The target is a DUF4174 domain-containing protein from Alphaproteobacteria.

Target sequence: MRKFSLLTLVLSLFAGIAIAQESGDPLAQYKWVSRPLVIFAESPFDPRFVLQMEMLAEDPDVLLERDVVILTDTEVDAYGPLRERLRPYEFTLVLLDKEGNVVLRKSSPWTPRELSRTIDKLPMRKDEIDRS

Starting nanobody (both chains are numbered sequentially): QVQLVESGGGLVQAGGSLRLSCAASGFTGEPLIMAWYRQAPGKEREWVAAIIPSVDPPKYADSVKGRFTISRDNAKNTVYLQMNSLKPEDTAVYYCYVLSVRGYWGQGTQVTVSA

Modelled complex:
């Protein structure tokens, strides 16, 4: 009778600690400021991830000019907050607008110029171009 | 505040060597790309060499393969470009570039190769 109360208390403490460690929105800081390009792979050695990085190096200004920020997650076992939010499969490329909406989701690398064409169709981007 | 400071440029005769350095500070997290670019007068900026820390080997533009070597000193947070067998067509302003969450450019260092 009293023995079950001690075990229940210990389990309740661990459950409470786990709940208190829940992460917030990992992309909240970018809303209204930047366009996250989130690049997932199951390892940093994935040929698609390597190719995507090479593409970014070849044309560094196209995305920078469009307020793009680059986020990567190659640690599938960690199951970090980006994976929970965006639910990737193997190599996954996700582009969000400044409003926090997913506007592109692909299973293969895309060039900065291909990505920029997607961005340039967005209403907020058209407004930015008109103001500049 | 992120800072990239290039050094090591100068005047050198064809066939000579120079070593460029780029000291990087103020970054949070590991860089995704560390690279060198160059821009000759009247031309667009072109890629020269890059390190992607998650992958080997470093990558080079065809025009510099076998002559240039990019390297990194993680302890000093510094990127190097060893330039050997320099040619007049290597004359340019050389820029360091680092991608972390955002891309950052150095202010450039002049390399001049005389015939």
């Amino acid at each position: 009778m009293r023995k079950f109360s001690l075990l229940t208390l210990v389990l309740s403490l661990f459950a409470g600690i786990a709940i208190a460690q829940e992460s917030g929105d990992p992309l909240a800081q970018y809303k209204w400021v930047s366009r996250p390009l989130v690049i997932f792979a199951e390892s940093p050695f994935d040929p698609r991830f390597v190719l995507q990085m090479e593409m970014l190096a070849e044309d560094p200004d196209v995305l920078l000019e469009r307020d793009v920020v680059i986020l990567t997650d190659t640690e599938v076992d960690a199951y970090g907050p980006l994976r929970e939010r965006l639910r990737p499969y193997e190599f996954t490329l996700v582009l969000l607008d400044k409003e926090g909406n997913v506007v592109l989701r692909k299973s293969s690398p895309w060039t900065p110029r291909e990505l920029s064409r997607t961005i340039d169709k967005l209403p907020m981007r058209k407004d930015e171009i008109d103001r500049s | 505040q992120v800072q990239l400071v290039e050094s090591g440029g100068g005047l050198v005769q064809a066939g000579g060597s120079l070593r460029l350095s780029c000291a990087a500070s103020g970054f949070t997290g590991e860089p995704l790309i560390m690279a060198w670019y160059r821009q000759a007068p009247g031309k667009e900026r072109e890629w020269v060499a890059a390190i992607i820390p998650s992958v080997d080997p470093p990558k080079y533009a065809d025009s510099v393969k076998g002559r240039f070597t990019i390297s990194r000193d993680n302890a000093k947070n510094t990127v190097y470009l060893q330039m050997n067998s320099l040619k007049p067509e290597d004359t340019a302003v050389y820029y360091c570039y680092v991608l972390s969450v955002r891309g950052y450019w150095g202010q450039g260092t002049q390399v001049t190769v005389s015939a």

Every structure and every verdict on binding here comes from computation, not from experimental measurement.

## Design 1: CDR1 and CDR3

Problem: What does I33K+V101F+G103Y do to the starting binder?

Solution: The modelled interface deteriorates sharply, leaving no reliable pose. Originally, binder I33 rests on target L56 and A57, while V101 lies against target V69 and L71 and forms a backbone hydrogen bond with I70. G103 only grazes target L64. Adding charge and bulk at these nonpolar spots may be too much, though the changes cannot be judged separately.

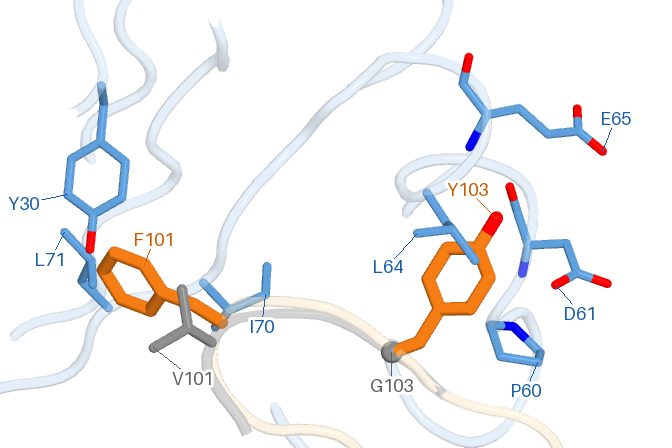
G103Y and V101F overlaid on the earlier pose near target L64, I70 and L71, with old side chains gray, new ones orange and target residues blue. Dashes in these pictures mark polar contacts in a single prediction; the discussion ignores those that don't recur across predictions.

## Design 2: positions 31, 55 and 57

Problem: How does the starting binder respond to P31I+V55I+P57L?

Solution: The modelled interface improves, and this becomes the running best. Binder V55 touches target V50, but the longer I55 also reaches P44 and F45, plausibly covering that hydrophobic patch better. Binder L57 now brushes target V50 and E54, while position 31 makes no lasting contact before or after. Other contacts shift too, and no single change can claim the gain.

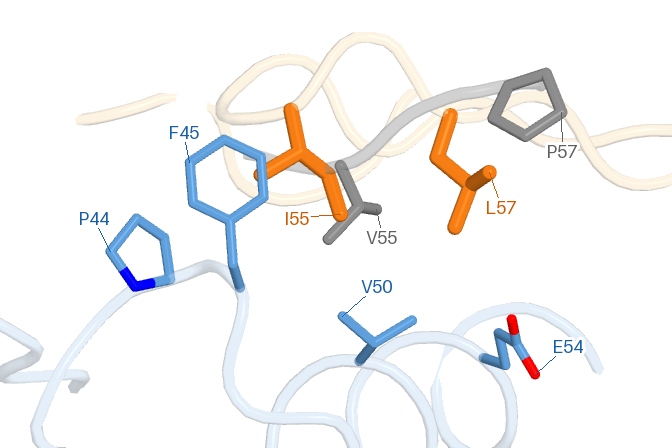
V55I and P57L beside target P44, F45, V50 and E54.

## Design 3: an aromatic at 33

Problem: What happens with I33F alone?

Solution: Predicted binding stays about the same, and I33 is kept. Both side chains sit against M53, L56 and A57 on a target helix, although binder L99 loses touch with L56. This surface seems to accept a ring without rewarding it.

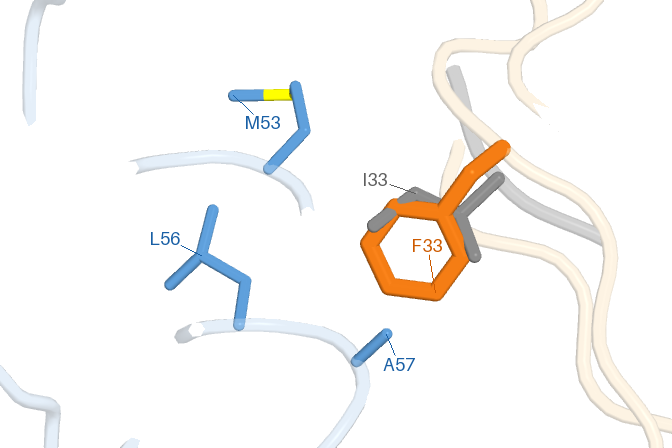
I33F with target M53, L56 and A57.

## Design 4: one change in each loop

Problem: How does I33M+S54N+Y97L compare with the running best?

Solution: It is predicted to impair binding. Binder M33 keeps target A57 but gives up M53 and L56. Position 54 still only skims target P44, and L97 meets P60 as the tyrosine does. Thinner coverage of the helix is a plausible cause, though it is not isolated.

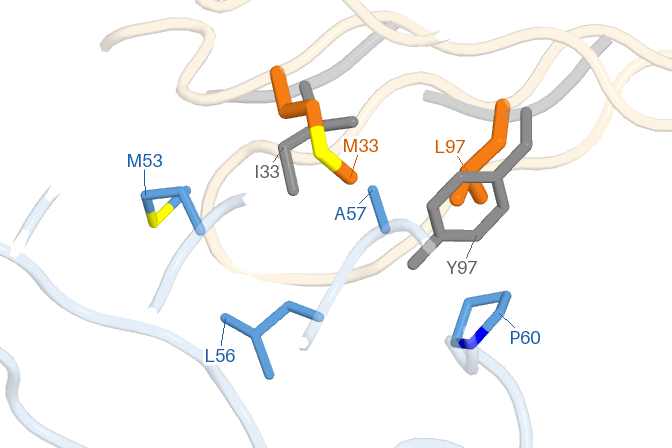
I33M and Y97L near target M53, L56, A57 and P60.

## Design 5: positions 32 and 57

Problem: What is the effect of L32Q+L57G?

Solution: The modelled interface deteriorates. Binder L32 leans on target I70 and T72, whereas Q32 hydrogen-bonds to T72 and the I70 backbone. G57 loses the leucine's faint contacts, and binder I55, L99 and V101 let go of target F45, L56 and V69, respectively. The new hydrogen bonds apparently do not make up for the lost packing.

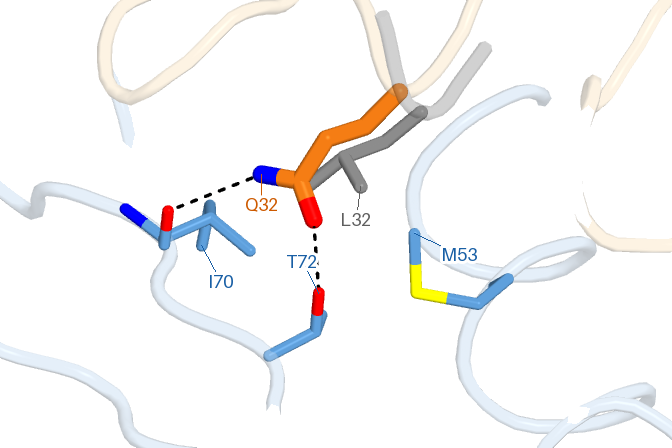
L32Q with target M53, I70 and T72.

## Design 6: positions 32, 97 and 99

Problem: Does L32P+Y97F+L99I help or hurt?

Solution: It is predicted to impair binding severely, and the complex cannot be modelled with confidence. In the running best, binder L32 and L99 both touch target I70, L99 also reaches L56, and Y97 covers P60. Proline restricts the backbone and isoleucine branches close to it, so either could upset this fit.

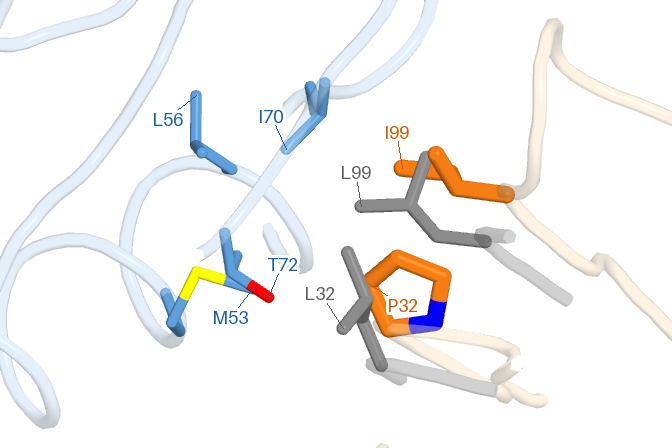
L32P and L99I near target M53, L56, I70 and T72.

## Design 7: CDR2 and CDR3

Problem: Where does I52D+V101A+R102G lead?

Solution: To a large deterioration of the modelled interface, with no dependable pose. Binder I52 normally contacts target M53, V101 nestles among Y30, V69 and L71, and R102 lies along V69. Trimming the CDR3 side chains while putting a charge beside methionine probably removes too much nonpolar contact.

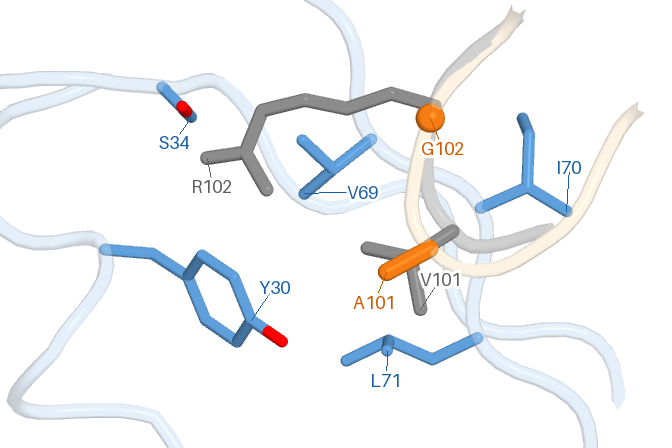
V101A and R102G overlaid on the earlier pose near target Y30, V69, I70 and L71.

## Design 8: an amide at 103

Problem: How does G103N fare?

Solution: This change is predicted to impair binding. Binder G103 hardly reaches target L64, while N103 presses against it and hydrogen-bonds to the backbone of P60. The added contacts do not explain the result. Perhaps the loop depends on glycine's backbone freedom.

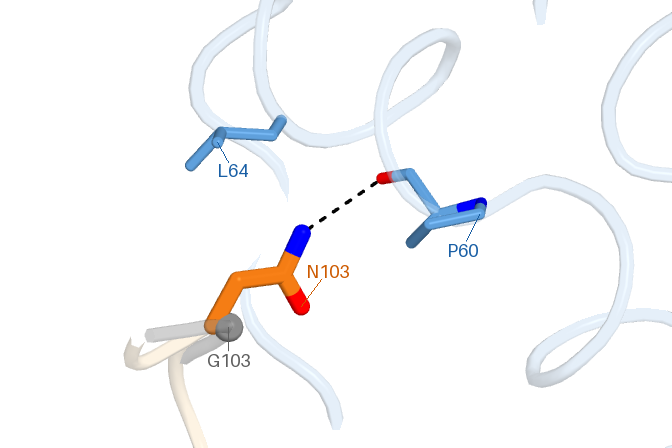
G103N beside target P60 and L64.

## Design 9: positions 30, 32 and 102

Problem: What follows from E30H+L32G+R102L?

Solution: The modelled interface deteriorates greatly, and the pose shifts. Binder position 30 moves from the fringe of target T72 to P44, G32 leaves I70 and T72, and L102 meets L71 instead of V69. Binder I55 also loses target P44 and F45, and Y97 loses P60. Removing the side chain at 32 may let the binder slide.

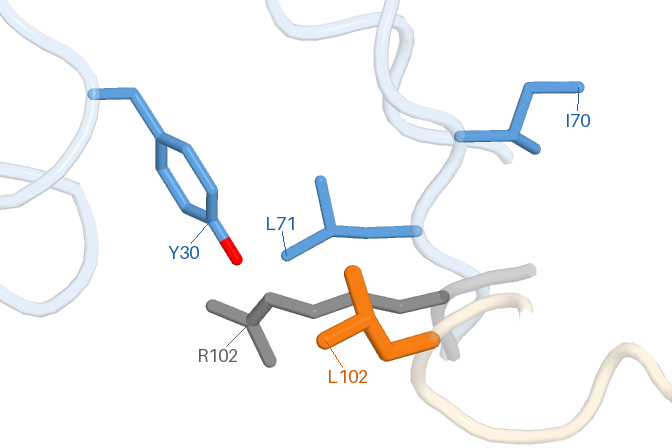
R102L near target Y30, I70 and L71, with the old binder overlaid on the new pose.

## Design 10: positions 32 and 97

Problem: What does L32M+Y97L do?

Solution: It is predicted to impair binding heavily. Locally things look promising, as binder M32 adds target M53 to I70 and T72, and L97 adds L64 to P60. However, binder Y37 loses its hydrogen bond to the target A57 backbone, I33 loses M53 and I55 loses P44. These losses may outweigh the new contacts.

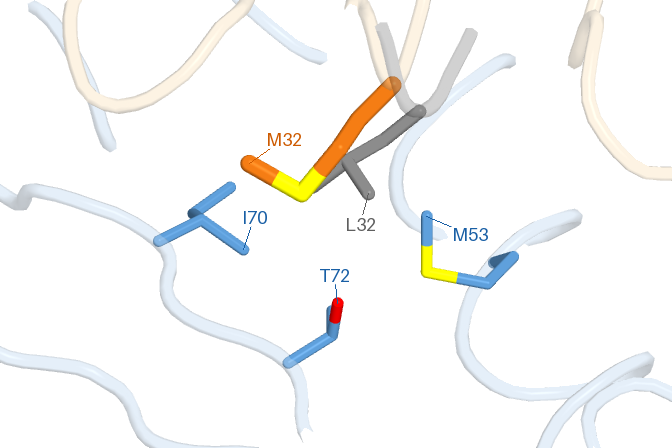
L32M with target M53, I70 and T72.

## Design 11: positions 32 and 99

Problem: How does the binder take L32F+L99M?

Solution: The modelled interface deteriorates drastically, and no trustworthy arrangement emerges. Both binder leucines lie against target I70 in the running best. Their replacements are still hydrophobic, which suggests that shape matters at one or both positions.

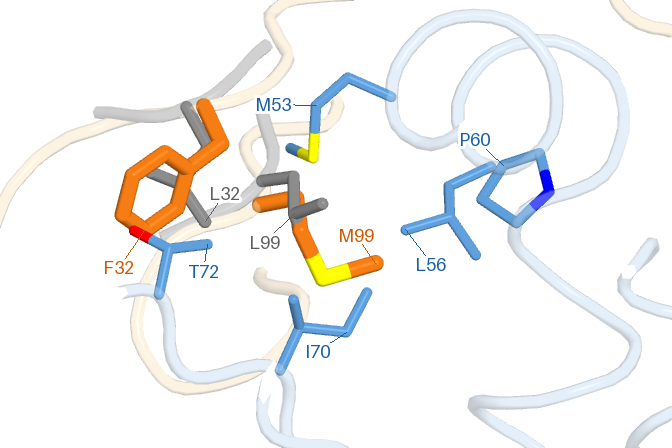
L32F and L99M near target M53, L56, I70 and T72.

## Design 12: across the three loops

Problem: What comes of L32H+L57F+L99E?

Solution: Predicted binding is greatly impaired, and the binder's placement is uncertain. Binder E99 would bring a carboxylate to where leucine meets target L56 and I70, a likely cost. The rings introduced at 32, by target T72, and at 57, near V50, could also contribute.

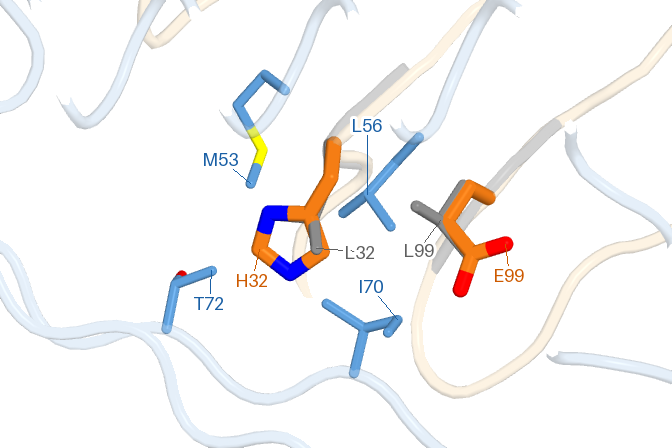
L32H and L99E overlaid on the earlier pose near target M53, L56, I70 and T72.

## Design 13: CDR1 and CDR2

Problem: How does L32A+I33Y+I52L perform?

Solution: The modelled interface deteriorates markedly, and the binder docks differently. Its A32 loses target I70 and makes a backbone hydrogen bond to T72. Binder Y33 trades target L56 and A57 for F49 while keeping M53, and L52 leaves M53 for the edge of T74. With the whole pose altered, little can be learned about any one change.

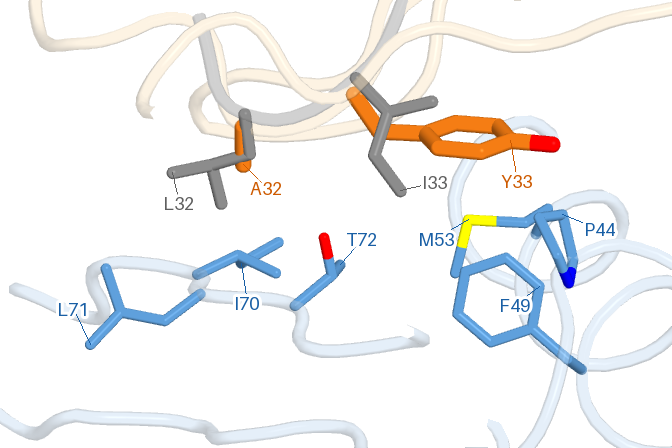
I33Y and L32A near target F49, M53, I70 and T72, with the old binder overlaid on the new pose.

## Design 14: positions 32 and 54

Problem: What is the result of L32E+S54A?

Solution: The pair is predicted to improve binding and joins the running best. Binder E32 gives up target I70 but lies against M53 and T72 and hydrogen-bonds to T72. Glutamate may suit this spot by combining a carbon stem with a tip that accepts threonine's hydroxyl. A54, like the serine, only brushes target P44, and binder K59 gains a salt bridge to target E58. Q32 also bonds to T72 in design 5, so that bond alone guarantees nothing, and the credit here belongs to the pair.

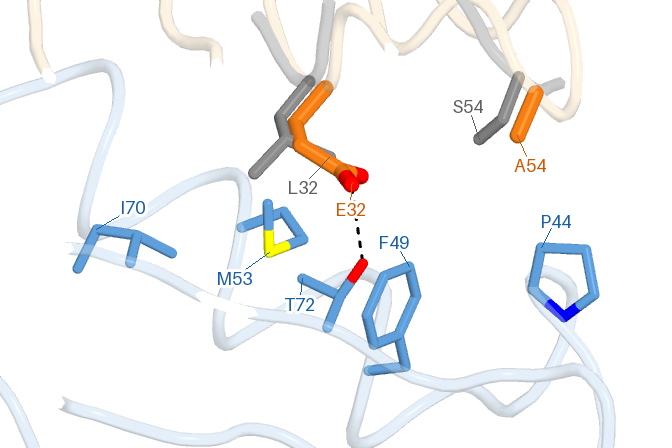
L32E and S54A near target P44, M53, I70 and T72.

## Design 15: leucine at 52

Problem: What does I52L do by itself?

Solution: The modelled interface improves, so L52 is carried forward. Both binder residues contact target V50 and M53, leaving the gain unexplained by contacts, though leucine's branching may fit more comfortably. Design 13 contains the same change, which shows how a combination can hide a useful substitution.

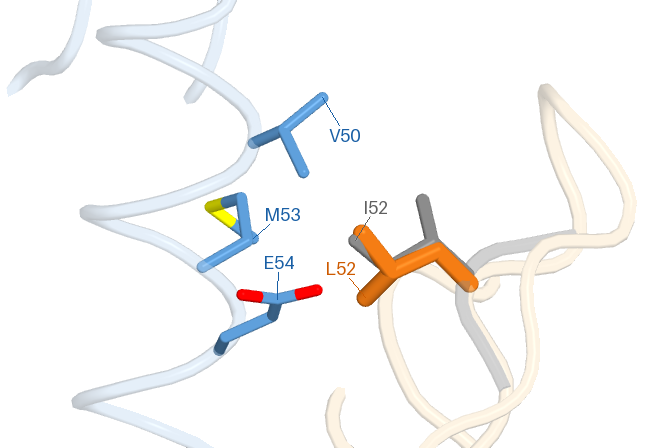
I52L with target V50, M53 and E54.

## Design 16: positions 52, 55 and 102

Problem: How does L52K+I55K+R102Y compare?

Solution: It is predicted to impair binding badly, with no convincing pose. The binder's lysines replace side chains that cover target V50, M53, P44 and F45, none of which offers an opposite charge. That mismatch is a likely cause, although swapping the arginine beside target V69 may matter too.

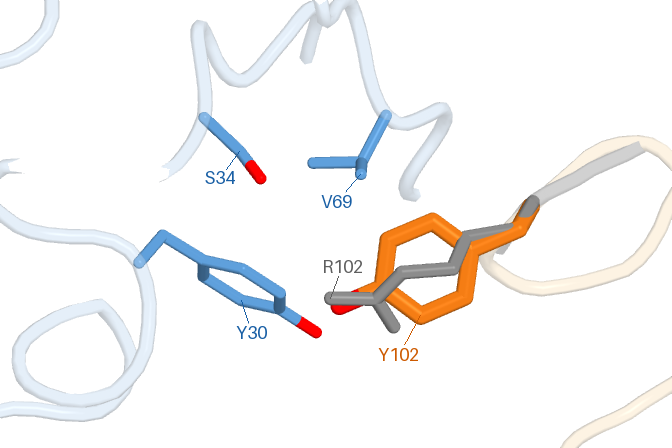
R102Y overlaid on the earlier pose near target Y30, S34 and V69.

## Design 17: arginine at 55

Problem: What happens with I55R?

Solution: The modelled interface deteriorates steeply. Binder I55 rests on target P44 and F45, whereas R55 keeps F45, drops P44 and touches V50, without forming a salt bridge. Together with design 16, this suggests that the patch prefers a compact hydrophobic side chain to a long, charged one.

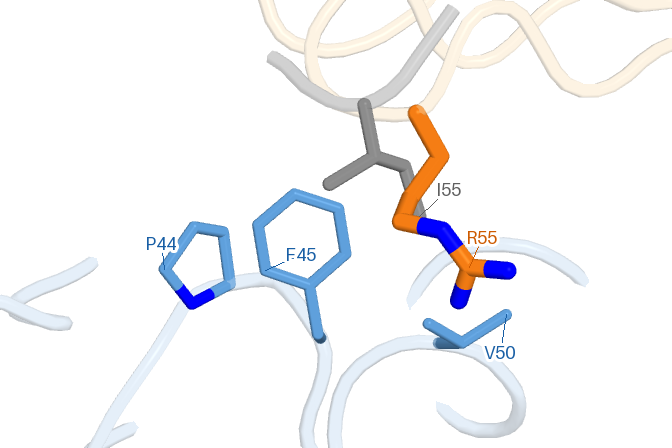
I55R beside target P44, F45 and V50.

## Design 18: threonine at 33

Problem: What difference does I33T make?

Solution: This change is predicted to impair binding severely. Binder T33 holds only target A57, losing M53 and L56. Binder E32 also loses target M53, L52 loses V50, and K59 no longer pairs with E58. Threonine branches like isoleucine but is smaller and polar, and probably cannot span this nonpolar surface.

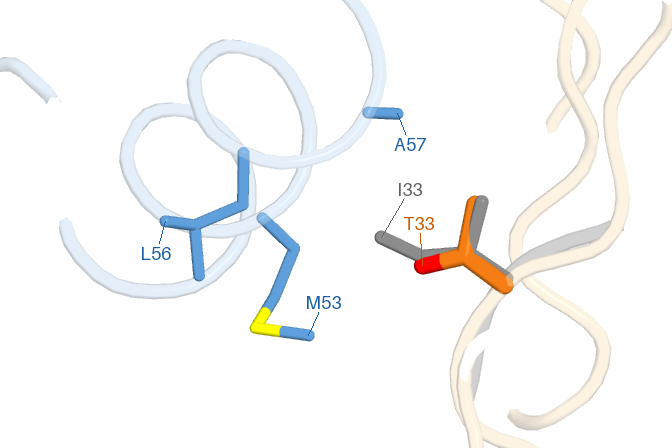
I33T with target M53, L56 and A57.

## What the predictions favor

The best binder overall is design 15, carrying P31I+L32E+I52L+S54A+V55I+P57L. Its modelled interface is confident and greatly improved over the start.

Final sequence: QVQLVESGGGLVQAGGSLRLSCAASGFTGEIEIMAWYRQAPGKEREWVAAILPAIDLPKYADSVKGRFTISRDNAKNTVYLQMNSLKPEDTAVYYCYVLSVRGYWGQGTQVTVSA

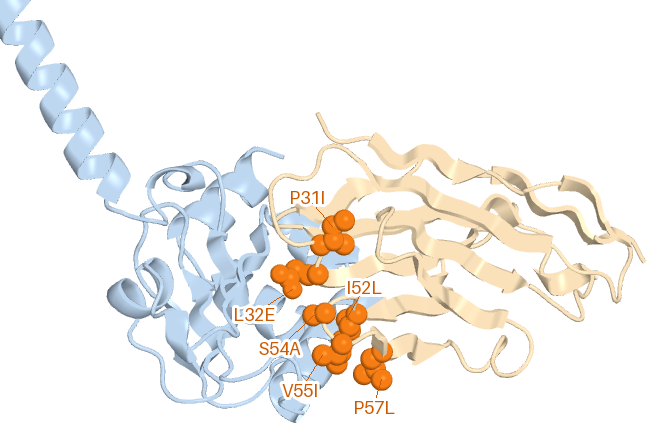
The final complex, with the target pale blue, the binder pale orange and side chains that differ from the start as orange spheres.

The predictions favor hydrophobic coverage of the target helix. Binder position 33 needs to span target M53, L56 and A57, as isoleucine and phenylalanine do. Leucine is preferred at 52, against target V50 and M53, and isoleucine suits 55, against P44 and F45.

Along the target strand, the favored binder keeps L99 on I70, V101 among Y30, V69 and L71 with its backbone bonded to I70, and R102 on V69. These positions are only changed in combinations, so their individual needs are less certain. E32, accompanied by A54, provides a hydrogen bond to target T72.

Binder Y37, Y97 and W105 surround target P60 with aromatic rings, and Y37 hydrogen-bonds to the A57 backbone. Positive charge is placed where the target has acids: binder K59 pairs with E54 and E58, and R45 with D61.

The predictions argue against charge on the hydrophobic patches, especially at binder position 55, against a small polar residue at 33, and against replacing G103 with asparagine. Extra contacts are not enough in themselves, and the favored changes preserve the overall pose and most of the packing already there.